# Fitting a minibinder to a catechol pathway hydratase

The binder covers a largely hydrophobic helical patch on its target, bordered by loops that offer charged side chains and exposed backbone. The target is 2-keto-4-pentenoate hydratase/2-oxohepta-3-ene-1,7-dioic acid hydratase from Actinomycetes. All structures and binding outcomes here are computed rather than measured, and could be mistaken.

Target sequence: MRLVSYMDPSGRPAPGADLPDVGVVDLSRVLDAHGVAAPSTVADVFRRGQDYQESVRRVLADVAGDDRQAEARGWVVPPPVALLAPLGERVLIVAAGTNYRSHVEEMGEEPPKKPAWFIKSSNSVIGTGAPVRIPRAAPDMVDFEGEFCVVFGRTCHAVTAADAMDYIGGYTIINDVSARDAFIAIGKATTPEEGRWAWTDMLLGKQFPTFCPMGPVVVTADEIADPADLTITTTLNGRLMQKGHTSDLLVGIPQLIEQMSRYFTFEPGDVLSTGTPAGVGMGRKPPVFMRAGDEVRVAIEGIGELVNTITGP

Starting binder: SEAVERLSKMDRKTLEMQYKFLTIAIEDTEVRIANSGSRVNKAALRAKLAELQTDRAHAKEVLAQ

Co-folded model of the target and the binder:
Amino acid sequence: MRLVSYMDPSGRPAPGADLPDVGVVDLSRVLDAHGVAAPSTVADVFRRGQDYQESVRRVLADVAGDDRQAEARGWVVPPPVALLAPLGERVLIVAAGTNYRSHVEEMGEEPPKKPAWFIKSSNSVIGTGAPVRIPRAAPDMVDFEGEFCVVFGRTCHAVTAADAMDYIGGYTIINDVSARDAFIAIGKATTPEEGRWAWTDMLLGKQFPTFCPMGPVVVTADEIADPADLTITTTLNGRLMQKGHTSDLLVGIPQLIEQMSRYFTFEPGDVLSTGTPAGVGMGRKPPVFMRAGDEVRVAIEGIGELVNTITGP
Amino acid sequence: SEAVERLSKMDRKTLEMQYKFLTIAIEDTEVRIANSGSRVNKAALRAKLAELQTDRAHAKEVLAQ
């Protein structure tokens, strides 16, 4: 299934599904008409479990087979569809840093013994089509990071790599937007203590409002045969910036889940981002940072295209 | 200088990384000066550039030891 959240005509977020050759349908209207309980959000589809998801999949397959009925019954959301961040609620977002071999190499670094880990604020999340805002506090070095993400389908804590794939409900895209201005403070440090404090500011540069574009959809796990065999691209104003492949991950998805589920309890709908490939703006010669009026696109095979405009402070 | 003396106490891998980040910031500031129209206060950008170049020169001096 290709699950979305959208803004309905009354100004309320609603769960939907993107059906090939039909368009976006409202899940509540479709499921009510078929005697299946409506989910409150996309995240709720995962919370209700596999039997519920199978019922939803079966209904959506019938609807996809008859686009004329879907339109006549008023299930199709009239275009243009205002897509939102796909989960429909605040979720935990844990991200891996330095987890693509190509990205570690472009930065001139040695592969770390383990990936750097951080959260992205749930308040930084926006959907496809919404603007990334350049912050007044760090306006000069706003950068893109296209990332492939796991969405959990089951409560996941202290899970082994051998069992890890059973906990995945689906996949999505983020742009781990990063203000690199904190790296100037790192470069100016003249003592080890100043250097350590400046590194904490690097993580803050990932937390600004709008710095976690997510979407355009969540694809359920059945839609992706091999999550280690996907192409990722990022373009800025139509120019190719990043091109990577998930087989280039230093720590694979099962091992990431094992490592992080020791510290976090992931609930259904929570997100684990796997890192970014080479081609980030700071790694380019000369450097390329996003400016007001720019458009950034992150595309992942089997998911779609996450598109955001950049606006000034 | 006091800054060079303090930097001499830092490990070389940290200094190499600092040099790299300052170089990125310098190059970005140079691009911004080159691409700015007449309405932008280039004096502020040139002041930033001069400060970054000074900091990088201090790191370079220690790395050359």
């Amino acid at each position: 299934m290709r699950l979305v959240s959208y803004m309905d005509p009354s100004g309320r977020p609603a769960p939907g599904a993107d059906l090939p050759d039909v368009g976006v349908v409202d899940l509540s209207r479709v499921l009510d008409a078929h005697g299946v309980a409506a989910p409150s959000t996309v995240a709720d589809v995962f919370r209700r479990g596999q039997d519920y998801q199978e019922s939803v999949r079966r209904v959506l397959a019938d609807v996809a087979g008859d686009d004329r009925q879907a339109e006549a019954r008023g299930w199709v959301v009239p275009p243009p569809v205002a897509l939102l961040a796909p989960l429909g609620e605040r979720v935990l977002i844990v991200a891996a840093g330095t987890n693509y071999r190509s990205h570690v190499e472009e930065m001139g670094e040695e592969p770390p013994k383990k990936p750097a880990w951080f959260i992205k604020s749930s308040n930084s999340v926006i959907g496809t089509g919404a603007p990334v805002r350049i912050p007044r506090a760090a306006p000069d070095m706003v950068d893109f990071e296209g990332e492939f993400c796991v969405v959990f389908g089951r409560t996941c804590h202290a899970v082994t790599a051998a069992d890890a794939m059973d906990y995945i409900g689906g996949y999505t895209i983020i742009n781990d937007v990063s203000a690199r201005d904190a790296f100037i403070a790192i470069g100016k440090a003249t003592t080890p203590e100043e250097g350590r404090w400046a590194w904490t500011d690097m993580l803050l540069g990932k937390q600004f409002p709008t710095f976690c574009p997510m979407g355009p959809v969540v694809v359920t796990a059945d839609e992706i045969a091999d999550p280690a065999d996907l192409t990722i691209t990022t373009t800025l104003n139509g120019r190719l910036m990043q091109k990577g492949h998930t087989s280039d991950l230093l720590v694979g998805i099962p091992q990431l889940i094992e490592q992080m589920s020791r510290y976090f309890t992931f609930e259904p709908g929570d997100v684990l981002s796997t890192g970014t490939p080479a081609g980030v703006g700071m790694g380019r010669k000369p450097p390329v940072f996003m400016r007001a009026g720019d458009e950034v696109r992150v595309a992942i095979e089997g998911i779609g295209e996450l598109v955001n405009t950049i606006t000034g402070p | 200088s006091e800054a060079v003396e303090r930097l001499s106490k830092m490990d070389r891998k940290t200094l190499e990384m600092q040099y790299k980040f300052l170089t990125i910031a310098i190059e970005d500031t140079e691009v911004r000066i080159a691409n700015s129209g007449s309405r932008v206060n280039k004096a502020a950008l040139r002041a930033k550039l001069a400060e970054l170049q000074t900091d990088r020169a201090h790191a370079k001096e220690v790395l050359a030891q």

The binder has 65 residues in three helices, with helix 2 supplying most of the interface. Each candidate makes a few swaps in the parent sequence, meaning the best design so far, and is compared with it. Swap positions always refer to the binder.

## Candidate 1

How do R to K at position 6, M to Y at 17 and F to Y at 21 affect the thermodynamic favourability of binding?

Prediction: It goes down sharply, and the parent sequence stays. In the parent, binder R6 hydrogen-bonds to target T190 and pairs with E194, while binder M17 and F21 cover the hydrophobic patch around target W199. The variant has no reliable modelled placement. Burying tyrosine hydroxyls may be costly, but no single swap can be blamed.

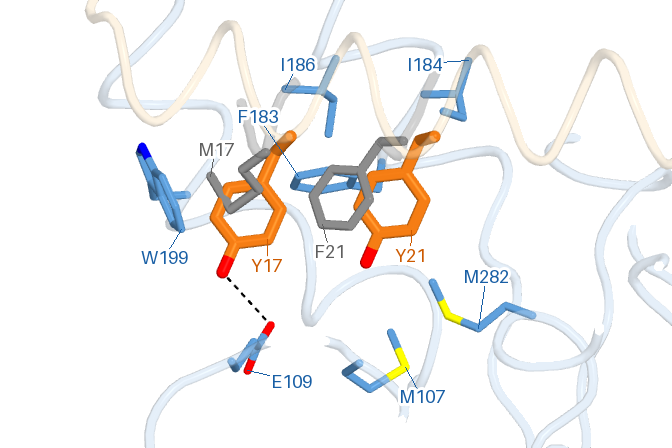
F to Y at 21 and M to Y at 17 near target F183, W199 and M282, with old side chains gray, new ones orange and target residues blue. The close-ups each come from a single predicted structure, whose polar contacts are dashed; the text counts only contacts that most of the models share.

## Candidate 2

Can I order M to N at position 17 with A to F at 25 without worrying about losing binding?

Prediction: No, binding likely drops steeply, so neither swap is kept. On the parent's helix 2, M17 rests against target W199 and A25 against target I184. The variant's position is uncertain, but asparagine may be too polar for the first site and phenylalanine too bulky for the second.

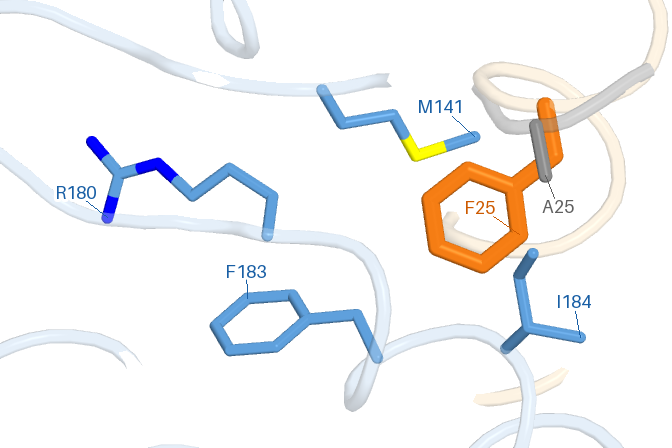
A to F at 25, with target M141, R180, F183 and I184.

## Candidate 3

Is the variant with M to S at position 17 and D to E at 55 better, worse or the same as the parent sequence for binding?

Prediction: Much worse, and it is set aside. No dependable complex emerges. Serine is probably too small and polar to replace methionine against target W199. On helix 3, glutamate keeps the charge that pairs with target K188 but changes its reach.

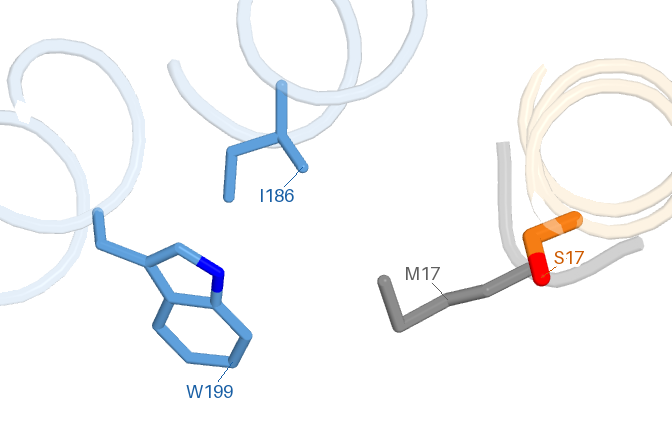
M to S at 17, beside target I186 and W199.

## Candidate 4

I'm worried that M to F at position 17, D to Y at 28 and L to F at 52 might wreck binding. Should I be?

Prediction: Yes, binding is expected to worsen, so the parent sequence stands. In it, binder M17 touches target W199, and binder L52 grazes target I184 and K188. Binder D28 lies against target F289 and forms a salt bridge with R291. Tyrosine cannot supply that charge, a plausible cost, although the new contacts are unresolved.

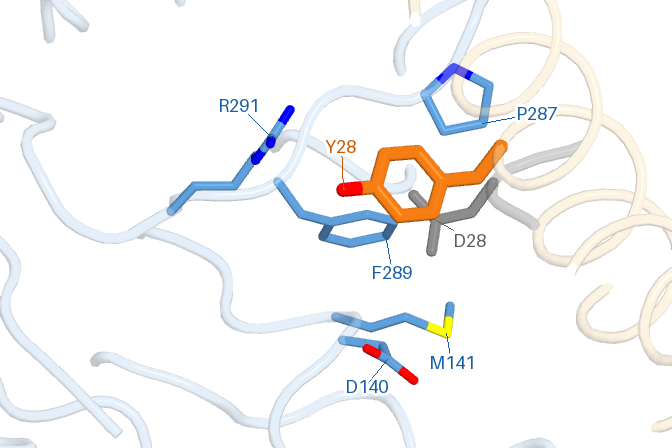
D to Y at 28, near target D140, F289 and R291.

## Candidate 5

What happens to the favourability of binding with L to K at position 7 and Q to A at 18?

Prediction: It is about unchanged, and the parent sequence is retained. Binder Q18 hydrogen-bonds to the target backbone at I186 and A189, whereas alanine simply touches I186. On helix 1, lysine trades leucine's contact with target T190 for hydrogen bonds to the backbone of G187 and A189. Binder T14 also gains a hydrogen bond to target W199, so gains and losses may cancel.

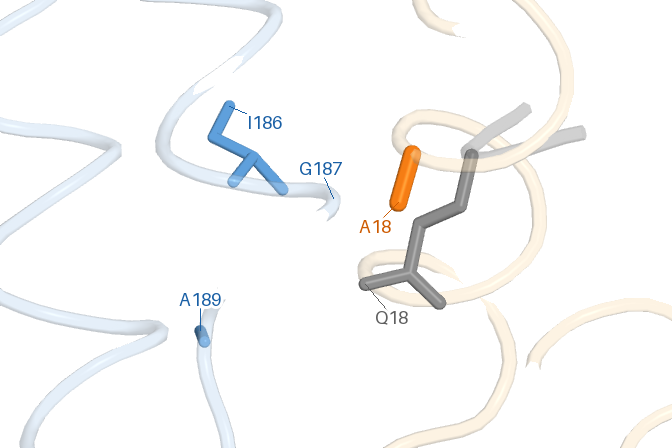
Q to A at 18, with target I186, G187 and A189.

## Candidate 6

Can I order L to V at position 22, E to K at 51 and D to M at 55 and expect to keep binding?

Prediction: No, binding likely drops, and the swaps are discarded. In the parent, L22 meets target G187, while E51 and D55 both form salt bridges with target K188. The variant cannot be placed reliably, but removing both acids and adding a positive charge probably suits that lysine poorly.

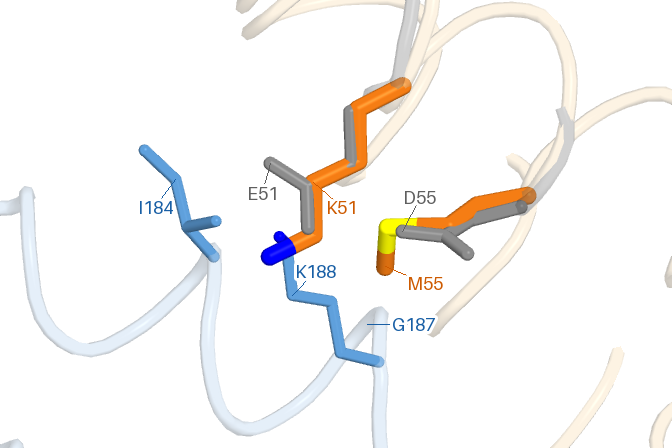
E to K at 51 and D to M at 55, overlaid on the parent's pose near target I184, G187 and K188.

## Candidate 7

With E to D at position 27 and D to M at 55, is binding better, worse or the same?

Prediction: Far worse, so the parent sequence continues. Binder E27 pairs with target K285 and leans on P287, and binder D55 pairs with target K188. Aspartate may fall short of its partner, and methionine has no charge to offer. Without a trustworthy structure for the variant, this remains inference.

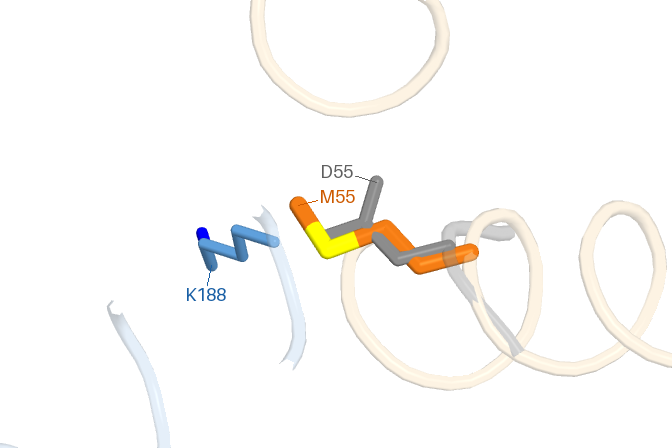
D to M at 55, overlaid on the parent's pose beside target K188.

## Candidate 8

Should I worry that M to F at position 17 and Q to Y at 18 might ruin binding?

Prediction: No, they should enhance it, and both enter the parent sequence. Binder F17 keeps methionine's contact with target W199 and adds F183. Binder Y18 gives up glutamine's hydrogen bonds but lies across target I184, I186 and G187, bonding to the G187 backbone.

Nearby, binder M10 shifts from target T190 and T191 toward I186 and G195, and binder R6 gains a hydrogen bond to the backbone of target A189. The two rings plausibly cover the hydrophobic patch more fully, though their contributions cannot be separated.

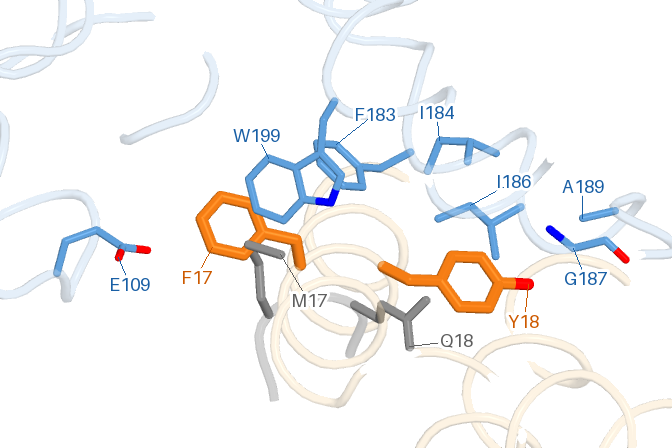
Q to Y at 18 and M to F at 17, with target F183, I184, I186, G187 and W199.

## Candidate 9

How is the favourability of binding affected by F to M at position 21 and L to I at 22?

Prediction: It goes up, and both swaps are carried forward. Methionine keeps the ring's contacts with target F183 and M282 while exchanging M202 for R180. Isoleucine only brushes target I184, which leucine contacts more fully. Binder A25 now reaches target M141 and binder E51 pairs with target K188, although binder K13 leaves target W199. A flexible methionine may let the helices settle more comfortably.

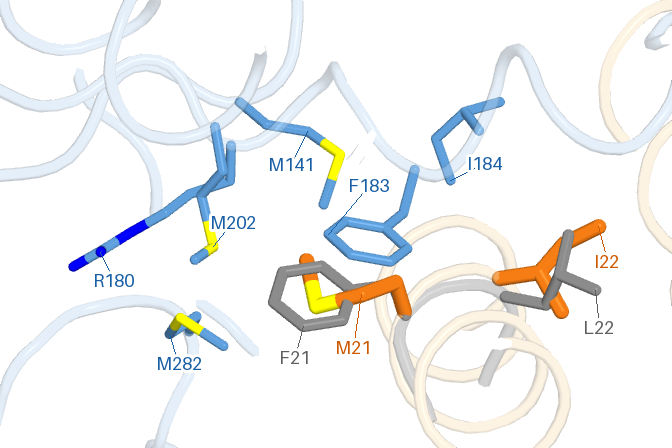
F to M at 21 and L to I at 22, with target R180, F183, I184, M202 and M282.

## Candidate 10

Can I order E to R at position 16, L to F at 52 and Q to L at 53 without sacrificing binding?

Prediction: Yes, binding should improve, and this becomes the parent sequence. From helix 3, F52 presses against target I184, which leucine hardly reaches. Binder I22 also closes on I184, and binder K13 returns to target W199. Tighter packing may explain the gain. Positions 16 and 53 have no stable target contact before or after, so their part is unexplained.

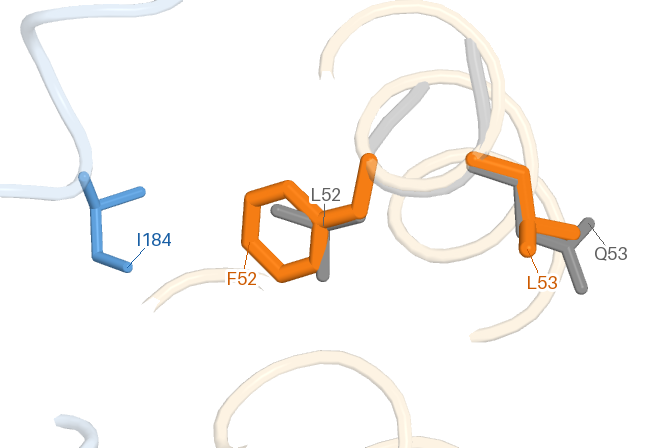
L to F at 52 and Q to L at 53, with target I184.

## Candidate 11

Do F to I at position 17, E to D at 27 and R to G at 32 leave binding better, worse or the same?

Prediction: Much worse, and none is adopted. Binder F17 sits among target F183, W199 and M202, while binder E27 and R32 pair with target K285 and D140 respectively. The new arrangement is uncertain. Isoleucine may underfill the ring's site and aspartate may weaken one salt bridge, while glycine removes the other and could loosen helix 2.

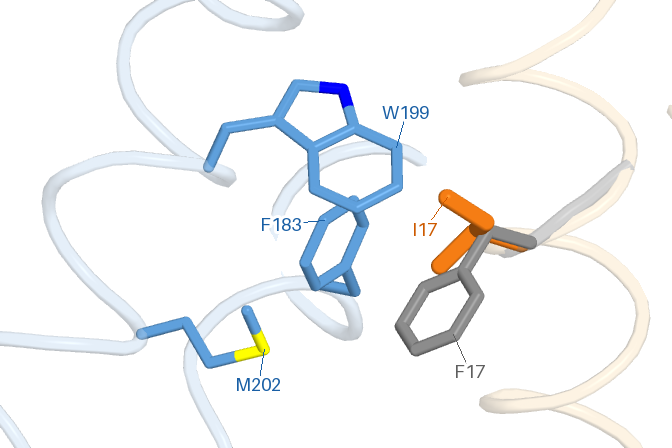
F to I at 17, overlaid on the parent's pose among target F183, W199 and M202.

## Candidate 12

I'm concerned that I to L at position 22, A to R at 43 and F to L at 52 might spoil binding. Should I be?

Prediction: Yes, binding is expected to weaken, so the parent sequence holds. Binder I22 and F52 both sit against target I184, whereas the restored leucines merely skim it. Binder Y18 and D55 also lose their packing against target G187. Position 43 has no lasting target contact either way, which points toward looser packing around I184 as the cause.

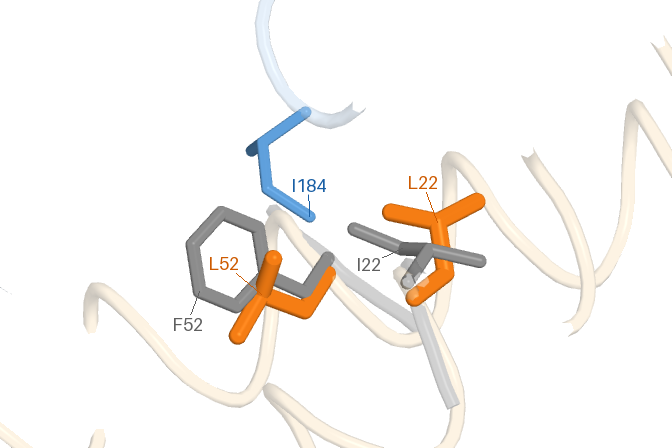
I to L at 22 and F to L at 52, around target I184.

## Candidate 13

How does the favourability of binding respond to F to Y at position 17, M to R at 21 and F to M at 52?

Prediction: It falls a long way, and the swaps are dropped. No convincing complex is modelled. Tyrosine adds a hydroxyl where phenylalanine meets target F183, W199 and M202. Arginine brings positive charge where methionine touches target R180, and position 52 loses its ring against target I184. Any of these could contribute.

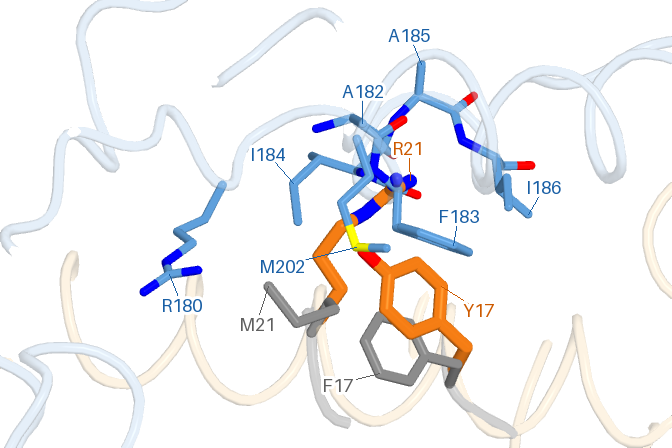
M to R at 21 and F to Y at 17, overlaid on the parent's pose near target R180, F183 and M202.

## Candidate 14

Can I order F to W at position 17, E to R at 27 and E to K at 51 without fear of losing binding?

Prediction: No, a large loss is likely, and the parent sequence remains. The variant's contacts cannot be read with confidence. Tryptophan may be too large for phenylalanine's place beside target F183 and W199. The charge reversals would also turn attraction to target K285 and K188 into repulsion.

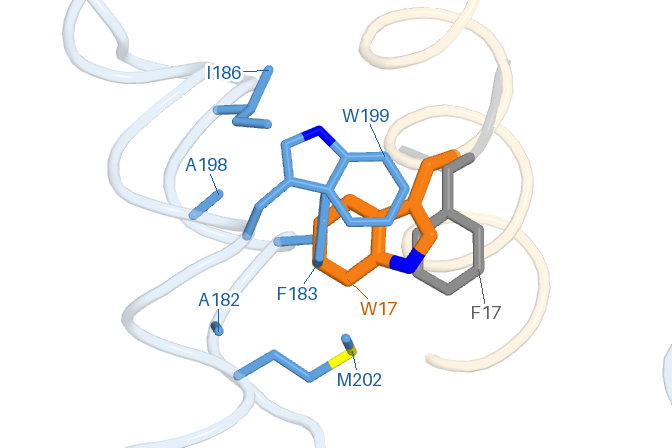
F to W at 17, overlaid on the parent's pose near target F183, I186, W199 and M202.

## Candidate 15

Is the variant with F to L at position 17 and I to A at 24 better, worse or the same for binding?

Prediction: Far worse, so it is not kept. Leucine still touches target F183 and W199 but misses M202. Alanine keeps target P287 but loses isoleucine's contacts with M282 and F289. Binder V31 also leaves target P286, and binder K20 moves its hydrogen bond from the backbone of target M107 to that of E106. The smaller side chains appear to leave the hydrophobic interface underfilled.

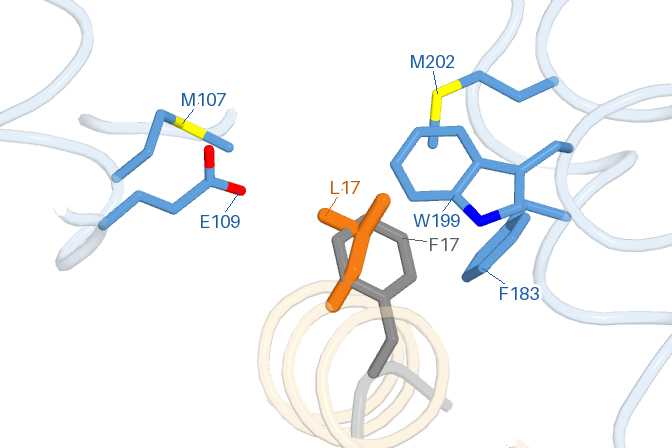
F to L at 17, with target M107, F183, W199 and M202.

## Candidate 16

Should I be worried that F to V at position 17 and E to N at 27 might wreck binding?

Prediction: Yes, binding is expected to worsen greatly, leaving the parent sequence in place. Valine probably cannot span target F183, W199 and M202 as phenylalanine does, and neutral asparagine cannot reproduce the salt bridge to target K285. There is no reliable placement to confirm either idea.

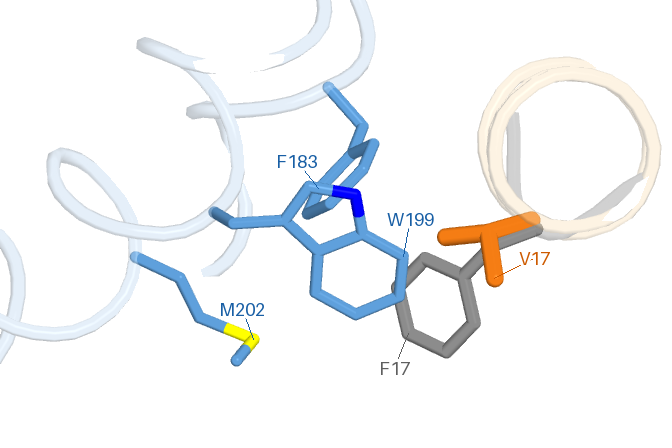
F to V at 17, overlaid on the parent's pose beside target F183, W199 and M202.

## What does this target want from a binder?

The best design overall is candidate 10, which is predicted to bind far better than the start. It carries E to R at position 16, M to F at 17, Q to Y at 18, F to M at 21, L to I at 22, L to F at 52 and Q to L at 53.

Final binder: SEAVERLSKMDRKTLRFYYKMITIAIEDTEVRIANSGSRVNKAALRAKLAEFLTDRAHAKEVLAQ

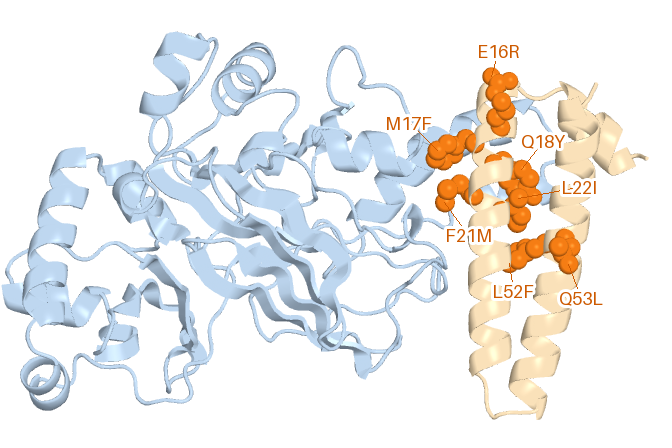
The whole final complex, with the target pale blue, the binder pale orange and side chains that differ from the start as orange spheres.

The predictions favour a well-filled hydrophobic centre on helix 2. Binder F17 fits against target F183, W199 and M202, and binder Y18 covers target I184, I186 and G187. Flexible M21 and branched I24 on the binder meet target M282, while binder I22 and, from helix 3, F52 share target I184.

Around that centre, they favour complementary charges: acids at binder positions 27 and 28 for target K285 and R291, acids at 51 and 55 for target K188, and bases at 32 and 48 for target D140. Binder R6 and K20 add hydrogen bonds to the target backbone.

The predictions argue against shortening the acid at 27, removing or reversing those charges, shrinking 24, or putting polar groups at 21. At 17, candidates with polar, branched or larger aromatic side chains all fare poorly. Because every swap comes with others, these preferences are inferences from combinations. Even F17 and F52 accompany a predicted loss when joined by D to Y at 28, suggesting that better packing pays only while the surrounding interactions are preserved.